# Nanobody variants against a helical site on a fungal protein

A phenylalanine sits among acidic and polar residues on a mostly helical face of the target, a fungal N-terminal domain-containing protein from leotiomyceta. The binder is a nanobody, numbered sequentially along its chain. All structures and effects here are computed from models of the interface, and none is measured.

Target sequence: MQQTPNVDDANEAQAIADAFRDFVRVHQVLLNILIGKAGLFQTVPFIGAPIAAVLRQVENIVDTIAFGLIDRVQSQATELTNQAQSLSMTLKTTIDSYDGMNMRKRAISFKS

Starting nanobody: EVQLVESGGGLVQAGGSLRLSCVASGISVSTATLAWYRQPPGNERDWVATIRGSKTYYADSVKGRFTVSRDNAKNTLYLQMNSLEPEDTATYYCWDWKNVIWGQGTLVTVSS

Backbone model:
Amino acid sequence: MQQTPNVDDANEAQAIADAFRDFVRVHQVLLNILIGKAGLFQTVPFIGAPIAAVLRQVENIVDTIAFGLIDRVQSQATELTNQAQSLSMTLKTTIDSYDGMNMRKRAISFKS
Amino acid sequence: EVQLVESGGGLVQAGGSLRLSCVASGISVSTATLAWYRQPPGNERDWVATIRGSKTYYADSVKGRFTVSRDNAKNTLYLQMNSLEPEDTATYYCWDWKNVIWGQGTLVTVSS
């Protein structure tokens, strides 16, 4: 007989939520470092697009994990959602920092 | 450009019902991961509900009373709120997970 695995035990549910919170915080530290380093990479052509592409893959993986956890750990759904949203906001900021590296300077000479 | 515009807020008596709308442009509600959040006066934003693919997710405080849905032809996300209580008083926001963008919000006041 096949059973769908949901996490009903309060201690297990709390442990999963705590682990996801730690996962989010560790990755936010890394992402904040990458945000701070984006200016250094402005002098290296073509580096921003590969970094942004990897970060988009990370974003997809994180979303899949987060909604899988929310589905299985209902007693922690609000906490898991809040942590997932917090990481998504940091990821978006980081991705935008590296997508913006290819923006050209706005120069008056473009109008002549 | 992605834009979300909420409407349908207002004053309602406790026990009443209200349907909020979030009209989207720049994305398709049929494929987006969209959510409702609310910000009670003087408090932080709280997660209310998410729709992702064919799945819906709800905070414990609203399960059984609120229903999230979408109308793909109108590119609109809905929140049907039933059995409203004074603690549901808040500004309600539509959120797009992928683009990390909020609507402007619509105020719901539930009087006792």

In the starting model, nanobody residues T33, T50, R52, Y57 and W97 surround that phenylalanine, target F67. The nanobody's framework also rests on the target, around T81 and Q85. Each variant is compared with the baseline, the best design so far.

## 1. T50N and W95F

T50N in CDR2 and W95F in CDR3 together have a neutral predicted effect. N50 lies against target F67 as threonine does. The smaller F95 ring keeps target Q85 but gives up M89, a contact that appears dispensable in this pairing. The starting design remains the baseline.

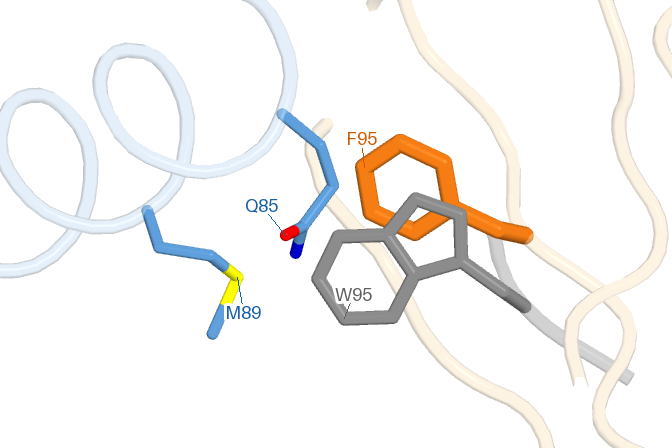
W95F near target Q85 and M89, with the old side chain gray, the new one orange and target residues blue. Dashes in these pictures mark polar contacts in a single prediction; the text follows the consensus of the predictions, so the two can differ.

## 2. T50S

T50S is computed to make little difference. Without threonine's methyl group, residue 50 only grazes target F67, which suggests that this contact contributes little. The baseline keeps T50.

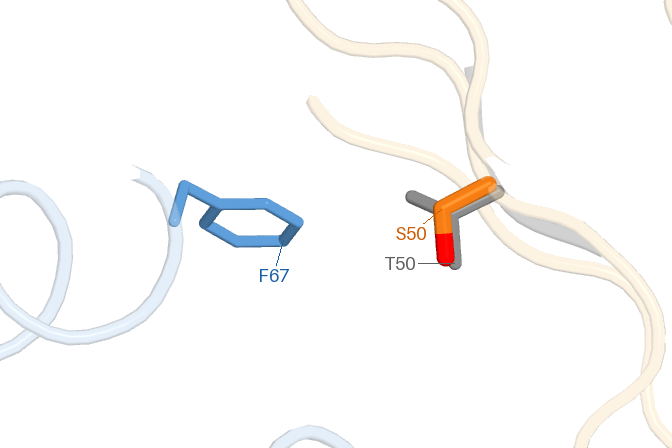
T50S beside target F67.

## 3. V100S

V100S in CDR3 is predicted to stabilize the complex. Valine presses against target M89 and K92, whereas serine just brushes these and S88. Lighter contact does not itself explain a gain, though a small polar group may suit this partly polar edge. S100 enters the baseline.

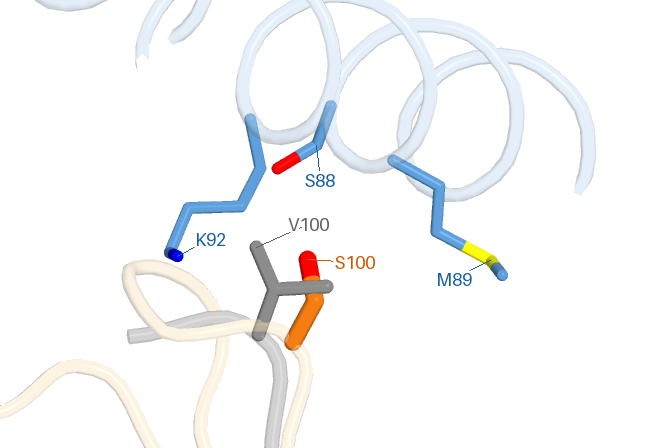
V100S near target S88, M89 and K92.

## 4. K55I and S100D

K55I in CDR2 combined with S100D is computed to be strongly unfavorable. Isoleucine cannot form the lysine's salt bridge to target D71, while D100 settles against target M89. The nanobody shifts: its R52 gains hydrogen bonds to target N60 and T64, but its Y37 loses target Q85 and its W47 loses target T78. The cost cannot be divided between the changes, and both are dropped.

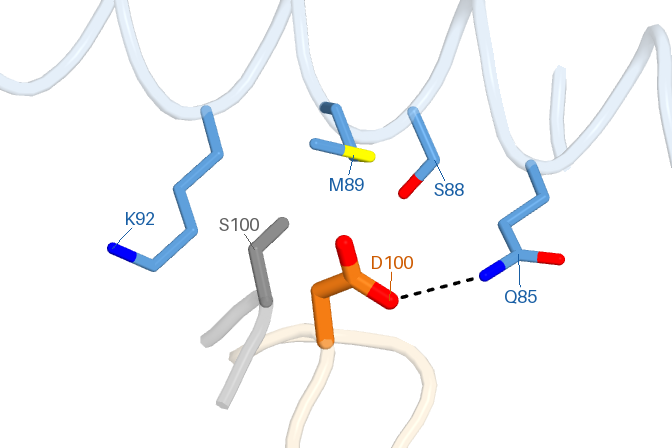
S100D with target Q85, S88, M89 and K92.

## 5. K55F

For K55F, the predicted effect is sharply negative. The salt bridge to target D71 disappears, and the ring finds no lasting partner. Losing that charge pair probably accounts for this result and for part of the previous one. K55 stays.

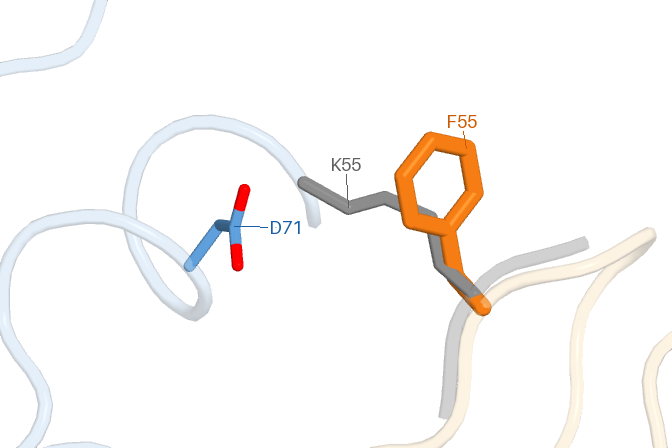
K55F near target D71.

## 6. W97N

W97N in CDR3 is predicted to destabilize the complex. Tryptophan spans target F67, T81, A84, Q85 and S88, with hydrogen bonds to D63 and, through its backbone, S88. Asparagine keeps only the D63 bond, and nanobody Y37 also loses its hydrogen bond to target Q85. The broad ring seems to supply coverage that a small amide cannot, and W97 is retained.

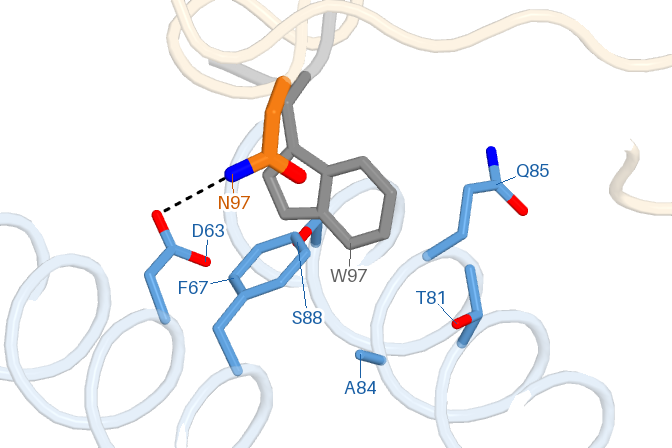
W97N among target D63, F67, T81, A84, Q85 and S88.

## 7. G53R and S100K

G53R in CDR2 with S100K leaves predicted stability about level. Neither residue at position 53 holds a target contact. K100 forms a salt bridge to target E59, hydrogen-bonds to S88 and lies along M89 and K92, while nanobody W97 loses target T81. The added contacts bring no net benefit, so the baseline stands.

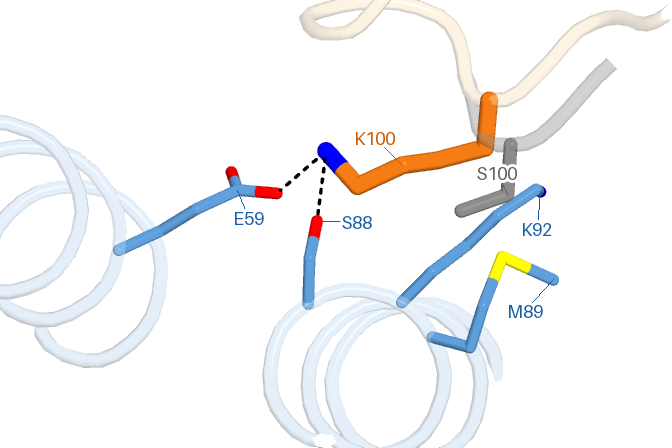
S100K with target E59, S88, M89 and K92.

## 8. T33R and Y57G

T33R in CDR1 and Y57G in CDR2 are together computed to be highly unfavorable. No reliable binding arrangement emerges, so the new contacts cannot be read. In the baseline, both positions touch target F67, and Y57 also covers target I70 and D71. Removing that ring or crowding in an arginine could each be responsible. Neither change is kept.

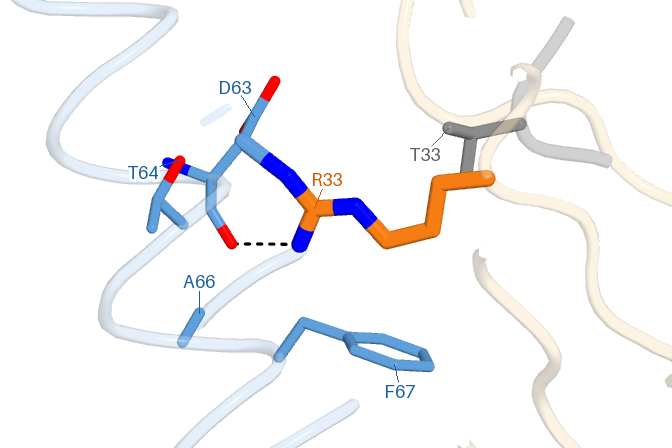
T33R near target D63, T64, A66 and F67.

## 9. K98R

The predicted effect of K98R in CDR3 is positive. Lysine only skims target E59 and K92, but arginine lies against E59, forms a salt bridge with it and hydrogen-bonds to target N60. The charge is unchanged, so arginine's reach and its broad hydrogen-bonding tip are the likely advantage. R98 joins the baseline.

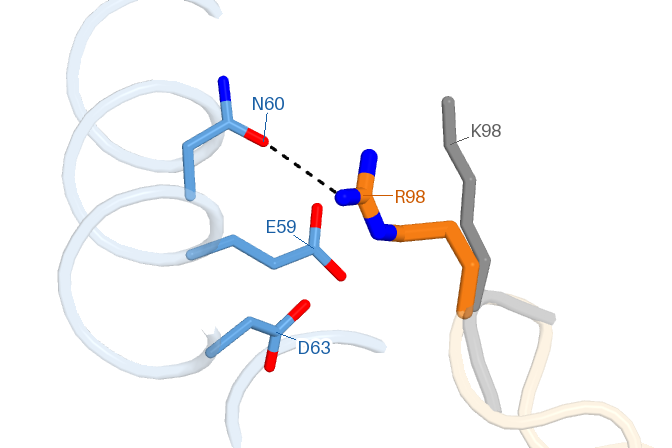
K98R facing target E59, N60 and D63.

## 10. T50F and R98N

Pairing T50F with R98N is predicted to destabilize the complex severely. F50 extends from target F67 to I70 and T81, but N98 loses the arginine's hold on target E59 and N60. Nanobody Y57 leaves target F67 and gains a hydrogen bond to D71, while nanobody Y37 and W97 lose their bonds to target Q85 and S88, respectively. Lost charge and crowding may both contribute. The baseline is unchanged.

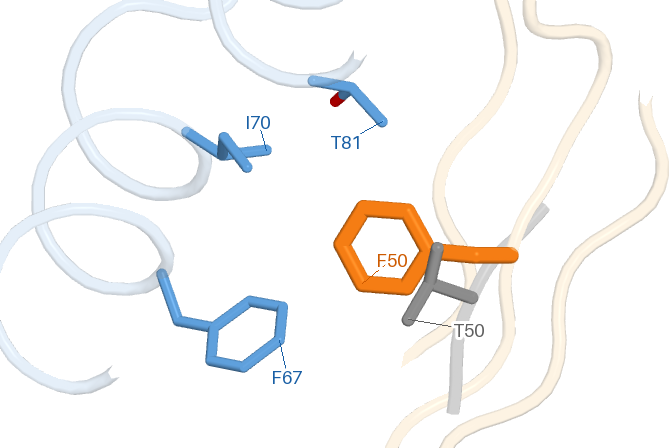
T50F beside target F67, I70 and T81.

## 11. S100A

S100A is computed to be unfavorable. Serine now rests against target K92, and so does alanine, so the contacts offer no explanation. The hydroxyl may help through solvation or loop shape. S100 is kept.

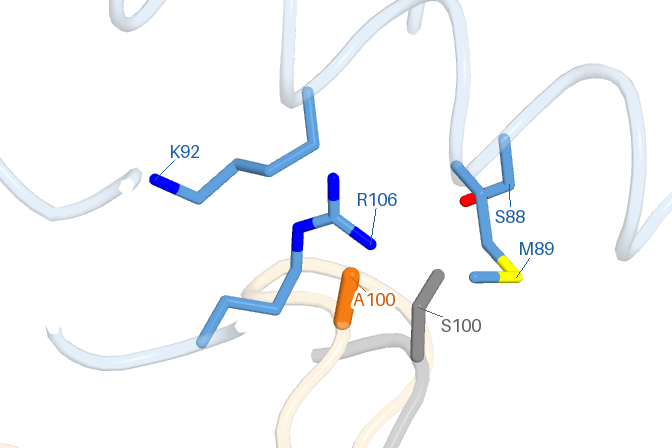
S100A with target S88, M89, K92 and R106.

## 12. N99Y

N99Y in CDR3 has a large negative predicted effect. Both side chains make only glancing contact with target K92, but the neighboring nanobody R98 loses its salt bridge to target E59. The bulky ring may act indirectly by disturbing the loop. N99 remains.

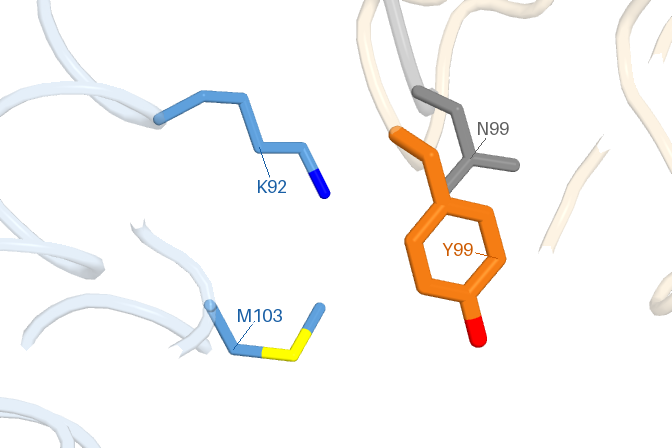
N99Y near target K92 and M103.

## 13. R52N

R52N in CDR2 is predicted to be strongly destabilizing. Arginine lies across target D63 and F67, while the shorter asparagine reaches only F67. Reduced coverage or lost positive charge could explain the cost. The baseline keeps R52.

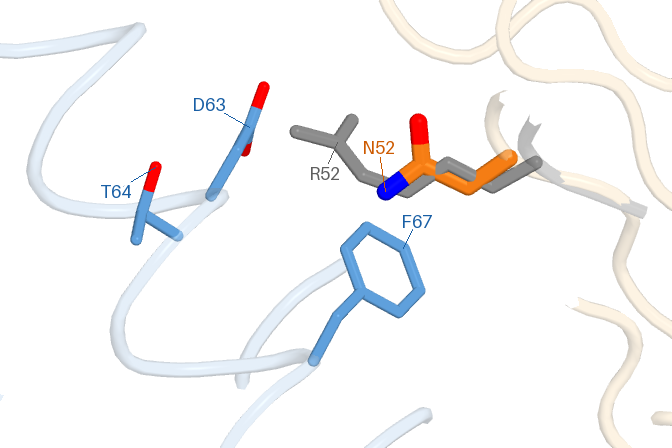
R52N beside target D63, T64 and F67.

## 14. R98L

R98L is computed to be very unfavorable. Leucine sits loosely by target E59, N60 and D63, without arginine's salt bridge or hydrogen bond. Nanobody W97 again loses its backbone bond to target S88, and a new bond from nanobody Y57 to target D71 does not compensate. This acidic patch appears to need a charged partner, and R98 stays.

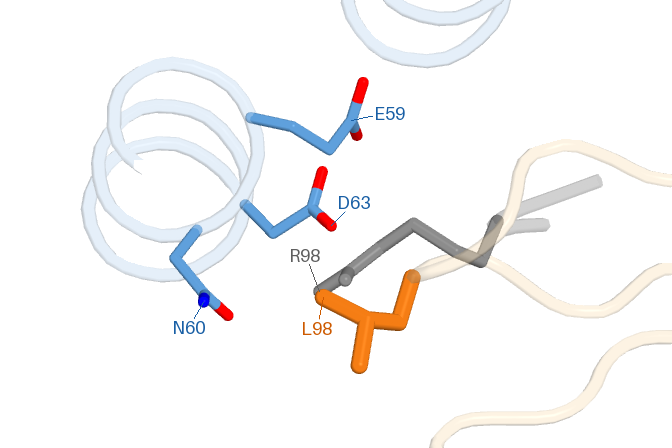
R98L facing target E59, N60 and D63.

## 15. R52W and S54D

R52W and S54D, both in CDR2, are together predicted to stabilize the complex. Residue 52 trades target D63 for T64 while keeping F67, and nanobody K63 regains a hydrogen bond to target Q74. Position 54 has no persistent contact before or after. Tryptophan plausibly helps, though its effect is not isolated. Read alongside R52N, this suggests that size matters more than charge at 52. Both changes are carried forward.

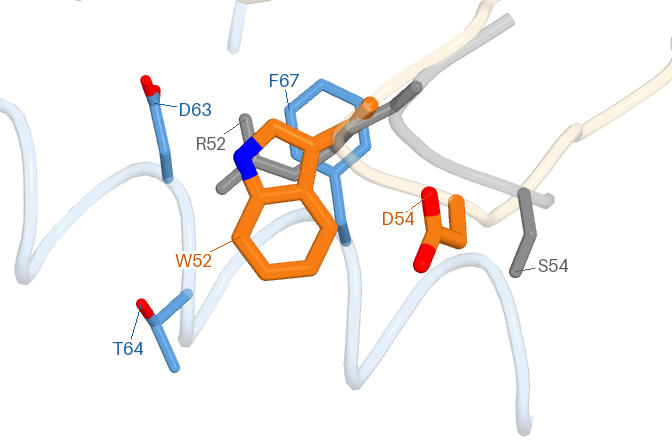
R52W and S54D, with target D63, T64 and F67.

## 16. N99T

With N99T, the predicted effect is heavily negative. Threonine, like asparagine, hardly reaches target K92. The losses appear in CDR2, where W52 leaves target T64, Y57 leaves target F67, and Y58 loses a backbone hydrogen bond to target Q74. A branched side chain may reshape CDR3 and tilt the nanobody. The baseline retains N99.

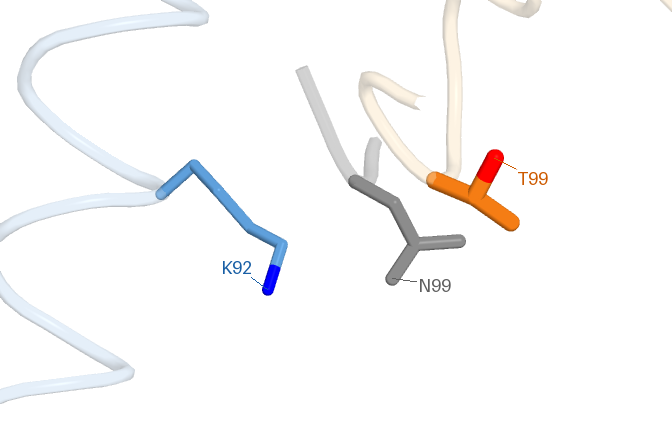
N99T near target K92.

## 17. T33I and N99Q

T33I together with N99Q is computed to be favorable. Isoleucine keeps target F67 and adds contact with D63, while Q99 preserves an amide and the faint contact with target K92. Nanobody R98 loses its salt bridge to target E59 but pairs with target D63 in this model, so the E59 bridge itself seems replaceable. Extra packing by I33 is a plausible source of the gain, although the changes are not separated. Both are kept.

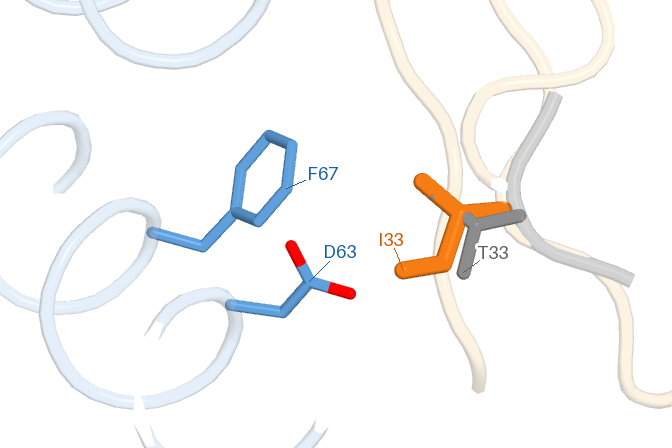
T33I beside target D63 and F67.

## What the target favors

Variant 17 is the best design overall, carrying T33I, R52W, S54D, K98R, N99Q and V100S. Its modelled interface is confident, and the complex is predicted to be much more stable than at the start.

Final nanobody: EVQLVESGGGLVQAGGSLRLSCVASGISVSTAILAWYRQPPGNERDWVATIWGDKTYYADSVKGRFTVSRDNAKNTLYLQMNSLEPEDTATYYCWDWRQSIWGQGTLVTVSS

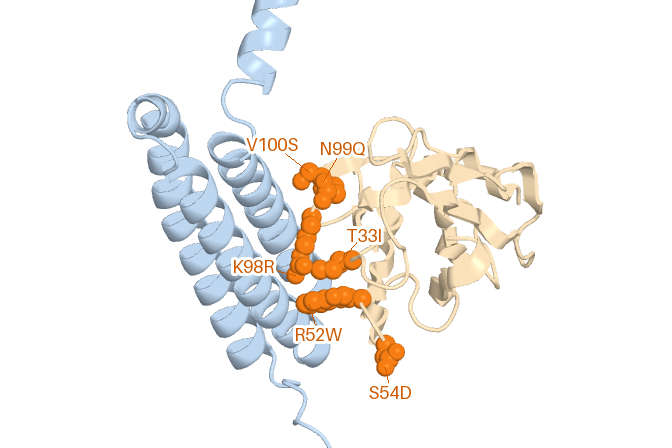
The final complex, with the target pale blue, the nanobody pale orange and side chains that differ from the start as orange spheres.

The predictions favor enclosing target F67 with large nonpolar or aromatic side chains, here nanobody I33, W52, Y57 and W97, alongside a small residue at 50. They also favor positive charges on either side: lysine at 55 for target D71, and arginine at 98 for target E59, N60 and D63. Nanobody Y37 and W47 cover target Q85 and the A77, T78 and T81 patch throughout the best designs, though neither is varied.

Near target K92, the models prefer serine to valine or alanine at nanobody position 100, and an amide at 99. They argue against shrinking 52 or 97 to asparagine, removing the charge at 55 or 98, combining T33R with Y57G, and placing tyrosine or threonine at 99, a position that matters despite scarcely meeting the target.